Side-chain swaps in an antibody Fv against toxin HicA

The target is toxin HicA from the Microgenomates group: MSKLPFLKSREVLSLLFACGFEKVCTTGSHIRLRKGKHLVTVAFHSKGSIPVGTLKSIIRQSGLTQEEFFKRKP

The starting Fv, numbered sequentially along each chain: VH: QVQLVQSGAEVKKPGASVKVSCKASGYTLTEYNLHWVRQAPGQGLEWMGWIWARFGVTNYAQKVQGRVTMTADTSTSTAYMDLRSLRSDDTAVYYCAREDESGYFDVWGQGTTVTVSS VL: DIVMTQTPLSLSVTPGQPASISCKSSQSLLLVENVYVLYWYLQKPGQPPQLLIYEASNRASGVPDRFSGSGSGTDFTLKISRVEAEDVGIYYCMQGLNGKWTFGQGTKVEIK

Co-folded model of the target and the binder:
């Protein structure tokens, strides 16, 4: 399988919430989330998957490793 | 077509644990978040948490954090809710419910009555 | 946690008359431009809840058009234009912002 799955915007938000992020504001279709000093922006689309490059950027902004973001256990 | 069928009623003593099952049919369990919601006798609905079976990811209501574990067995299409250290105020009907892509619960199980009495 | 407050908690309605239920949240339920994560359910006696309205104003499939939802920000309303006997039960608003869900206290609707 590819290293990152195809996820919808709501699925990405679900993972961020499970990692302890909280929504702090919305501008148009963009949702800003925070956990501590980490800020993440998600461009919300009701349909379709987020491009894999965008998901990589979201994970990077979160300050989490890929394993931490998907809550995989060693 | 799409169904959630829950395990039968349980009677427990304070301090025990209960594990309620929720079997999904007509859809793939890993494609949707599954929620647990309870309702004490004569009272309103209380959300307990969700599980996304695809990744084993959970998120729990603060009131039950530390006492609840939500799991899924994708090979049997069955989700479980395990509530520990039961108290009399855990007496309720427990529902599993599937979250639609728009964030509402579109399919509900029939409910499982859990009675906690000394 | 986002607190959801429903008023009234109980309604007794003459058949064919309108009913209106208010739901107020402790913070804005805006997800994105004009999308509010606010839902309305009806729980009929002895049944699990069933969805009536999603995203504040959209009727779920199969829900009669006598049910309508409105509101924005923190203030939301469910209206039943002409209450029928099958509308008896407890109505709940629910929010789903921030990955945690909460319900209002419920509004019991009865026919008098």
């Amino acid at each position: 399988m590819s290293k990152l799955p195809f996820l919808k915007s709501r699925e990405v938000l679900s993972l961020l919430f499970a990692c302890g992020f909280e929504k702090v504001c919305t501008t148009g279709s963009h949702i800003r989330l925070r956990k501590g000093k980490h800020l993440v922006t998600v461009a919300f689309h009701s349909k379709g998957s987020i491009p894999v490059g965008t998901l990589k950027s979201i994970i990077r902004q979160s300050g989490l490793t890929q394993e931490e973001f998907f809550k995989r256990k060693p | 077509q799409v169904q959630l069928v829950q395990s039968g009623a349980e009677v427990k003593k304070p301090g025990a644990s209960v594990k309620v099952s929720c079997k999904a049919s007509g859809y793939t369990l890993t494609e949707y978040n599954l929620h647990w919601v309870r309702q004490a006798p004569g009272q309103g609905l209380e959300w307990m948490g969700w599980i996304w079976a695809r990744f084993g990811v959970t998120n729990y209501a603060q009131k039950v954090q530390g006492r609840v574990t939500m799991t899924a067995d994708t090979s049997t299409s069955t989700a479980y809710m395990d509530l520990r250290s039961l108290r009399s105020d855990d007496t309720a009907v427990y529902y599993c419910a599937r979250e639609d892509e728009s964030g509402y619960f579109d399919v509900w199980g029939q409910g499982t009555t859990v009675t906690v009495s000394s | 946690d986002i607190v959801m407050t429903q008023t009234p908690l109980s309604l007794s309605v003459t058949p064919g008359q309108p009913a209106s239920i208010s739901c107020k949240s402790s913070q804005s339920l805006l997800l994105v431009e004009n999308v509010y994560v606010l839902y309305w359910y009806l729980q009929k006696p002895g049944q699990p809840p069933q969805l009536l309205i999603y995203e504040a104003s959209n009727r779920a499939s199969g829900v009669p058009d006598r049910f309508s939802g409105s509101g924005s920000g923190t203030d939301f309303t469910l209206k039943i234009s002409r209450v029928e006997a099958e509308d008896v039960g407890i109505y709940y608003c629910m929010q789903g912002l921030n990955g945690k869900w909460t319900f209002g206290q419920g509004t019991k609707v009865e026919i008098k």

All structures and binding effects here are computed, not measured, and may be mistaken.

1. The first variant combines heavy-chain F55Y with light-chain L31S. Phe55, in CDR-H2, rests against the target's Pro5, Leu7 and Phe70, while Leu31, in CDR-L1, touches target Ile31 and Phe44 and makes a backbone hydrogen bond to Thr26. Predicted binding is much weaker, and the starting design remains the running best. No reliable complex emerges, so the new contacts are unknown. Both swaps bring a hydroxyl to a hydrophobic patch, and either could be responsible.

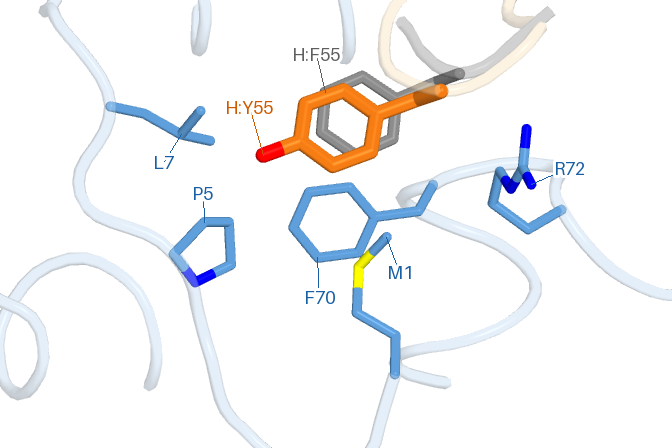
Heavy-chain F55Y, with the old side chain in gray, the new one in orange, and target residues including Pro5, Leu7 and Phe70 in blue. Dashes in these pictures mark polar contacts in a single prediction; the text goes by what most predictions agree on, which may be fewer bonds.

2. Light-chain E33T changes a CDR-L1 glutamate that lies against target Gly28 and bonds with it backbone to backbone. The swap is predicted to be harmless but brings no gain and is not kept. Threonine preserves both contacts and adds a hydrogen bond to the Gly28 backbone. This position probably works mainly through its main chain, which either residue can supply.

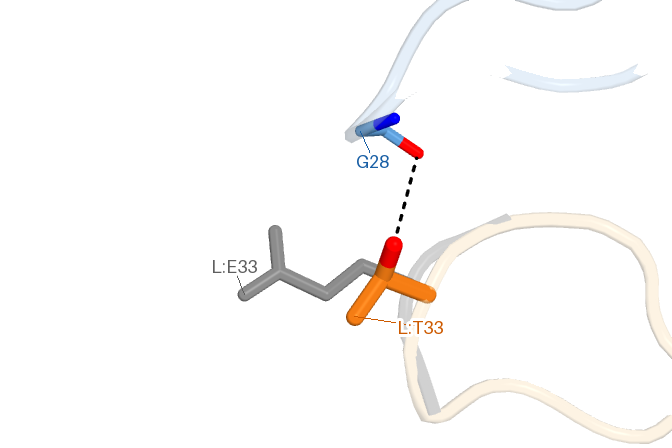
Light-chain E33T beside target Gly28.

3. Heavy-chain V57Q is paired with light-chain E33G. Val57, in CDR-H2, contacts target Leu15 and Lys71, and Glu33 holds the backbone link to target Gly28. The variant ranks far lower than the running best and is dropped. It cannot be placed on the target with any certainty. Glutamine may be too polar beside Leu15, or glycine may make CDR-L1 too flexible, but the two effects cannot be separated.

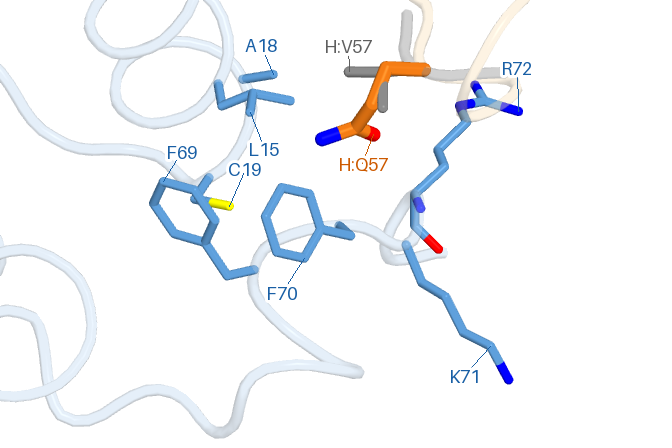
Heavy-chain V57Q among target residues including Leu15, Phe70 and Lys71.

4. Light-chain L31I and V32I alter neighbors in CDR-L1. Both original residues lean on target Ile31 and Phe44, and Val32 also reaches Thr26 and Ser29. This Fv is predicted to bind far more weakly and is set aside. There is no dependable structure to inspect. Since both swaps preserve hydrophobicity, shape is the likelier problem: one moves a branch closer to the backbone, and the other adds bulk.

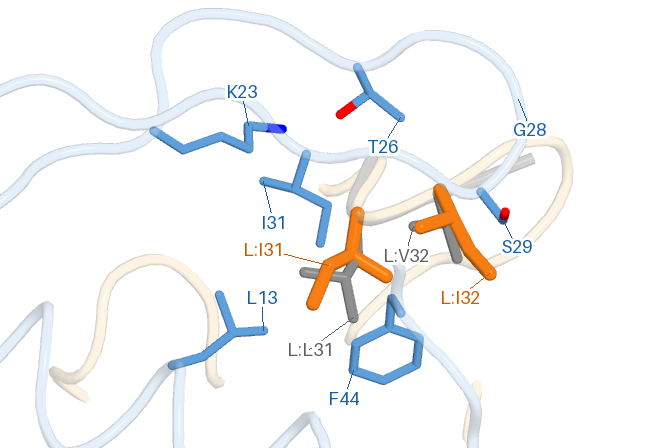
Light-chain L31I and V32I near target Thr26, Ser29, Ile31 and Phe44.

5. Heavy-chain W52Y and light-chain V32A shrink two side chains. Trp52, in CDR-H2, covers target Leu7, Glu11 and Leu15, while Val32 meets target Thr26, Ser29, Ile31 and Phe44. Predicted binding is about the same, so the running best stands. Tyr52 only grazes the tryptophan's partners, and Ala32 retains Ile31 and Phe44. The lost contacts may matter little, or one swap may offset the other.

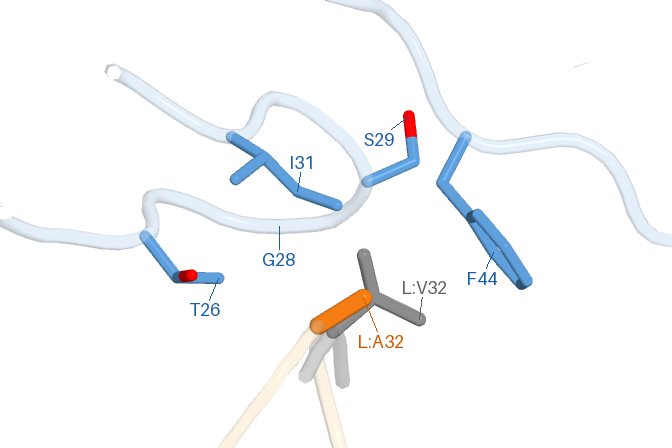
Light-chain V32A with target Thr26, Gly28, Ser29, Ile31 and Phe44.

6. Heavy-chain F55R and S102R introduce two arginines. Phe55 sits on target Pro5, Leu7 and Phe70, whereas Ser102, in CDR-H3, just brushes target Arg10. The variant ranks about level with the running best and is not adopted. Arg55 keeps the Phe70 contact and Arg102 makes a backbone hydrogen bond to Arg10, but they lie near the target's positive Arg72 and Lys47, respectively. Elsewhere, heavy-chain Glu31 gains a backbone hydrogen bond to target Lys8, and heavy-chain Trp52 bonds to target Glu11 and reaches Phe70. These gains may balance the repulsion and lost packing.

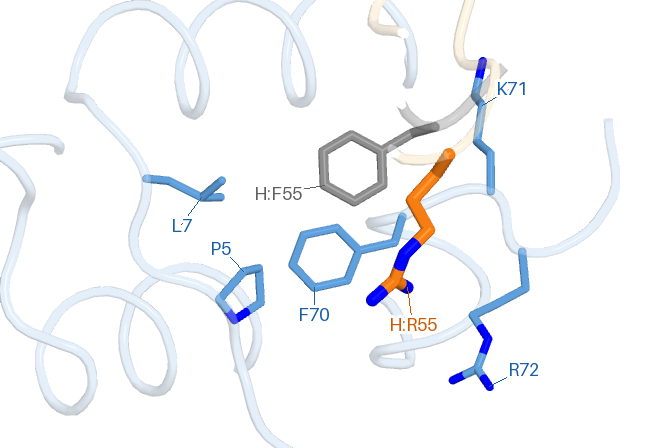
Heavy-chain F55R with target Pro5, Leu7, Phe70, Lys71 and Arg72.

7. Heavy-chain T58W comes together with light-chain V32A. Thr58, in CDR-H2, has only a glancing contact with target Ala18, and Val32 lies against target Thr26, Ser29, Ile31 and Phe44. The variant is predicted to bind more tightly and becomes the running best. Trp58 merely skims target Ala18 and Lys73, while Ala32 touches target Phe44, now joined there by light-chain Val35. The smaller alanine may let CDR-L1 settle differently, although neither swap is tested alone, so neither can take the credit.

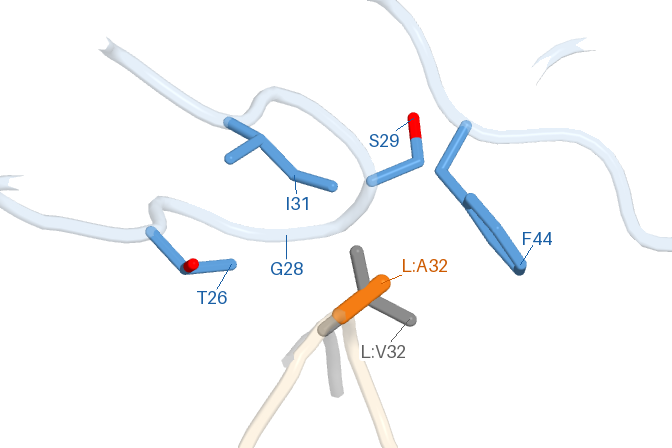
Light-chain V32A facing target residues including Ile31 and Phe44.

8. Light-chain L97Y and N98W put two aromatic rings into CDR-L3. Leu97 rests on target Lys23, and Asn98 lightly touches target Phe17 and Lys23. The pair is predicted to be very harmful and is discarded. Yet Tyr97 adds a hydrogen bond to Lys23, and Trp98 spreads across target Phe17, Glu22, Lys23, Ile31 and Leu33. These contacts do not explain the loss, and they show that a fuller interface need not rank higher.

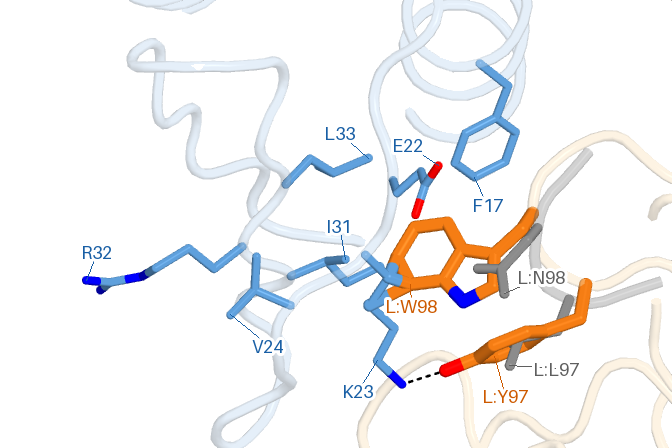
Light-chain L97Y and N98W near target Phe17, Glu22, Lys23, Ile31 and Leu33.

9. Heavy-chain G56W replaces a CDR-H2 glycine that has no consistent contact with the target. Predicted binding is essentially unchanged, and the glycine stays. The tryptophan reaches Lys73, near the target's C-terminus. There seems to be room for a large ring here, but leaning on a flexible lysine probably offers little.

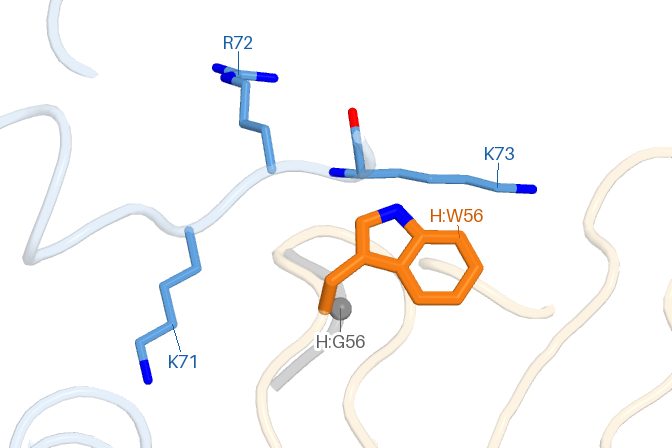
Heavy-chain G56W beside target Lys71, Arg72 and Lys73.

10. Light-chain G99F adds a ring in CDR-L3, where glycine scarcely reaches target Phe17. The variant performs like the running best in silico and is not carried forward. Phe99 lies along the target helix at Arg10, Leu13, Ser14 and Phe17, and light-chain Asn98 also settles against Phe17. Meanwhile, Arg10 trades its salt bridge with light-chain Glu55 for one with heavy-chain Glu99. The rearrangement may cancel whatever the added packing provides.

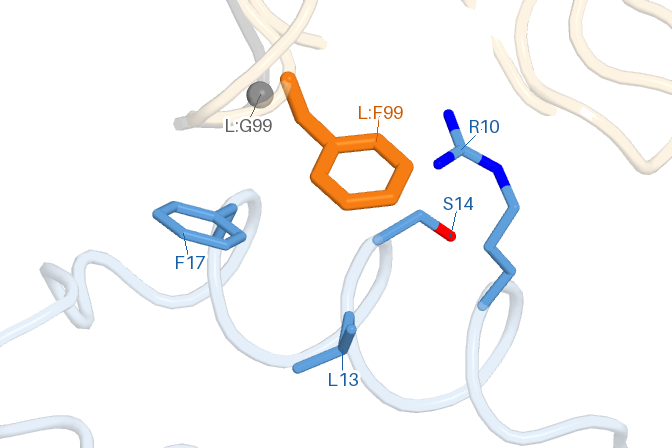
Light-chain G99F with target Arg10, Leu13, Ser14 and Phe17.

11. Heavy-chain G103F replaces a CDR-H3 glycine in faint contact with target Arg10. The swap is predicted to be neutral and is left out. Phe103 meets target Arg10, Leu13 and Phe44, while heavy-chain Trp58 picks up target Pro74 and light-chain Ala32 picks up target Ile31. Arg10 again switches from light-chain Glu55 to heavy-chain Glu99, suggesting that a ring near this arginine reshuffles interactions without net benefit.

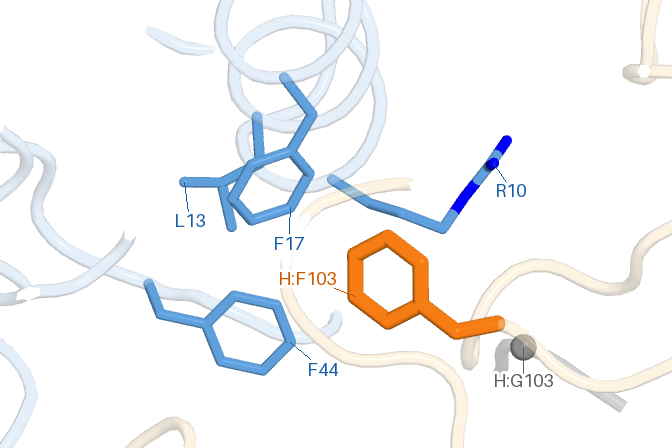
Heavy-chain G103F with target Arg10, Leu13, Phe17 and Phe44.

12. Heavy-chain F55L is combined with light-chain A32Y. In the running best, Phe55 contacts target Pro5, Leu7, Leu15 and Phe70, and Ala32 contacts target Phe44. The variant underperforms in silico and is dropped. Leu55 retains only Leu15. Tyr32 reaches target Ser29, Ile31 and Phe44, but light-chain Val35 loses its hold on Phe44. Thinner packing in CDR-H2, crowding in CDR-L1, or both could account for the decline.

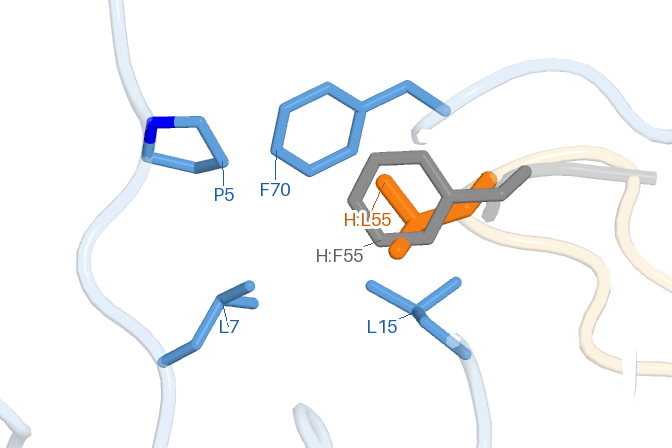
Heavy-chain F55L with target Pro5, Leu7, Leu15 and Phe70.

13. Light-chain N98I changes only the CDR-L3 asparagine that brushes target Phe17 and Lys23. Predicted binding is weaker, so asparagine is retained. Isoleucine makes just a marginal contact with Phe17. So small a difference in contacts explains little, but the loop may favor asparagine's polarity or its tolerance of backbone shapes that beta-branched residues resist.

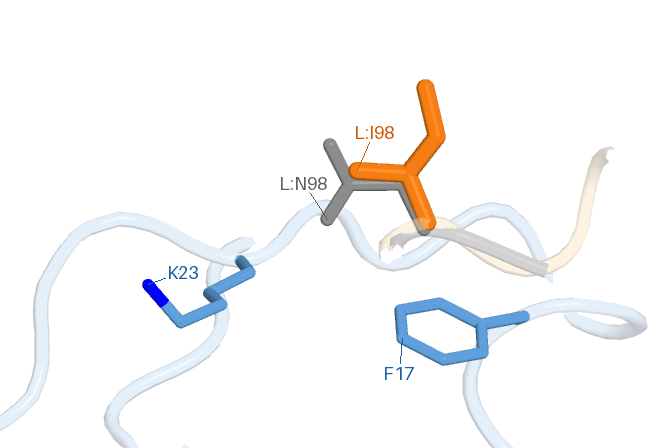
Light-chain N98I near target Phe17 and Lys23.

14. Heavy-chain Y32H and S102H place histidines in CDR-H1 and CDR-H3. Tyr32 has no lasting target contact, while Ser102, in the running best, makes a backbone hydrogen bond to target Arg10. The variant ranks higher and takes over as the running best. His32 also lacks a steady contact and His102 only grazes Arg10, but light-chain Asn98 gains a hydrogen bond to the backbone of target Lys23. The histidines' own contacts do not explain the gain, which may be indirect and cannot be assigned to either swap.

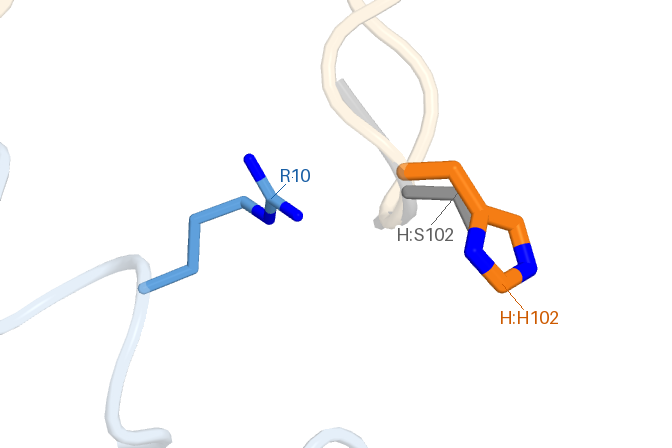
Heavy-chain S102H beside target Arg10.

15. Heavy-chain W52Y is now paired with light-chain N98A. Trp52 lies against target Glu11 and Leu15, and Asn98 touches target Phe17 while bonding to the Lys23 backbone. Predicted binding is far weaker, and neither swap is kept. Tyr52 forms a hydrogen bond to Glu11 but loses Leu15, and heavy-chain Val57 gains target Lys71. Ala98 loses the Lys23 bond and hardly reaches Phe17. Because W52Y is tolerated in variant 5 and the other Asn98 replacements also rank lower, N98A is the likelier cause, though it is not isolated.

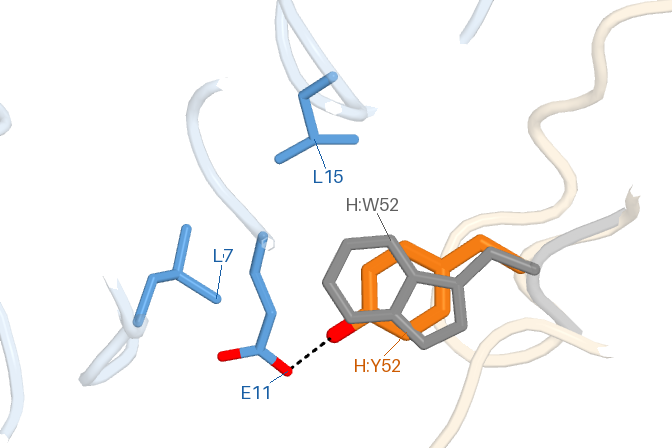
Heavy-chain W52Y with target Leu7, Glu11 and Leu15.

16. Heavy-chain N33H changes a CDR-H1 asparagine that forms a hydrogen bond with Ser14 on the target helix. The variant outperforms the running best in silico and replaces it. Histidine keeps the hydrogen bond and also presses against Ser14, so its ring probably fills the space better while remaining a polar partner. Light-chain Asn98 loses its bond to the target Lys23 backbone, which suggests that this bond is dispensable.

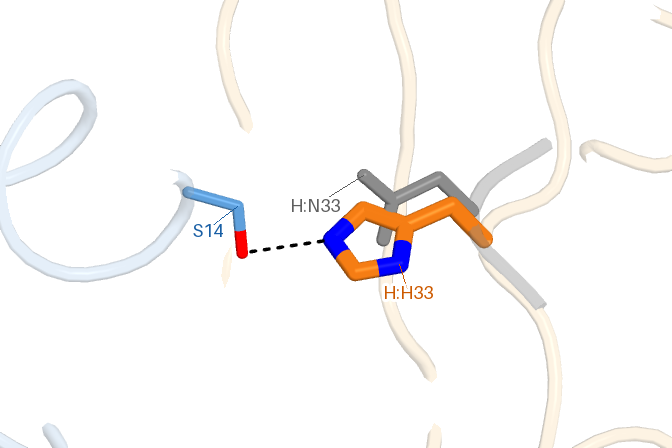
Heavy-chain N33H beside target Ser14.

Variant 16 is the overall best. It carries heavy-chain Y32H, N33H, T58W and S102H plus light-chain V32A, and it is predicted to bind much more tightly than the starting design, with a confidently modelled interface.

Its sequence is: VH: QVQLVQSGAEVKKPGASVKVSCKASGYTLTEHHLHWVRQAPGQGLEWMGWIWARFGVWNYAQKVQGRVTMTADTSTSTAYMDLRSLRSDDTAVYYCAREDEHGYFDVWGQGTTVTVSS VL: DIVMTQTPLSLSVTPGQPASISCKSSQSLLLAENVYVLYWYLQKPGQPPQLLIYEASNRASGVPDRFSGSGSGTDFTLKISRVEAEDVGIYYCMQGLNGKWTFGQGTKVEIK

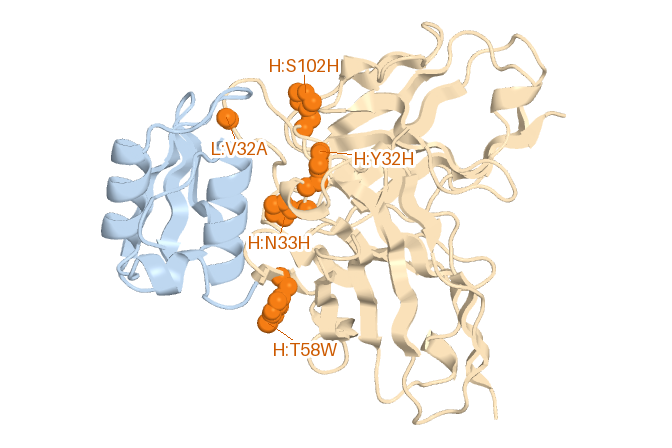
The whole final complex, with the target in pale blue, the Fv in pale orange and the side chains that differ from the start as orange spheres.

On the heavy chain, the predictions favor an aromatic and hydrophobic CDR-H2, where Trp50, Trp52, Phe55 and Val57 cover a target surface that includes Pro5, Leu7, Leu15, Ala18 and Phe70. At heavy-chain position 33 they favor histidine, which both bonds to and rests against target Ser14 and provides the only gain traced to a single swap. Acidic side chains meet the target's positive charges, with heavy-chain Glu101 at Lys8 and light-chain Glu55 at Arg10, although neither is varied.

On the light chain, the favored CDR-L1 makes backbone hydrogen bonds to target Lys23, Thr26 and Gly28, with its Leu31 and a small Ala32 beside target Phe44. In CDR-L3, Leu97 lies on target Lys23 and Asn98 on target Phe17.

The predictions argue against replacing light-chain Asn98. Less firmly, because the swaps come in pairs, they also argue against changing light-chain Leu31, enlarging light-chain position 32, putting glycine at light-chain position 33 or making heavy-chain Val57 polar. Large rings in place of the tested glycines add contacts without improving predicted binding, so the predictions favor a closer fit at an existing contact over added bulk alone.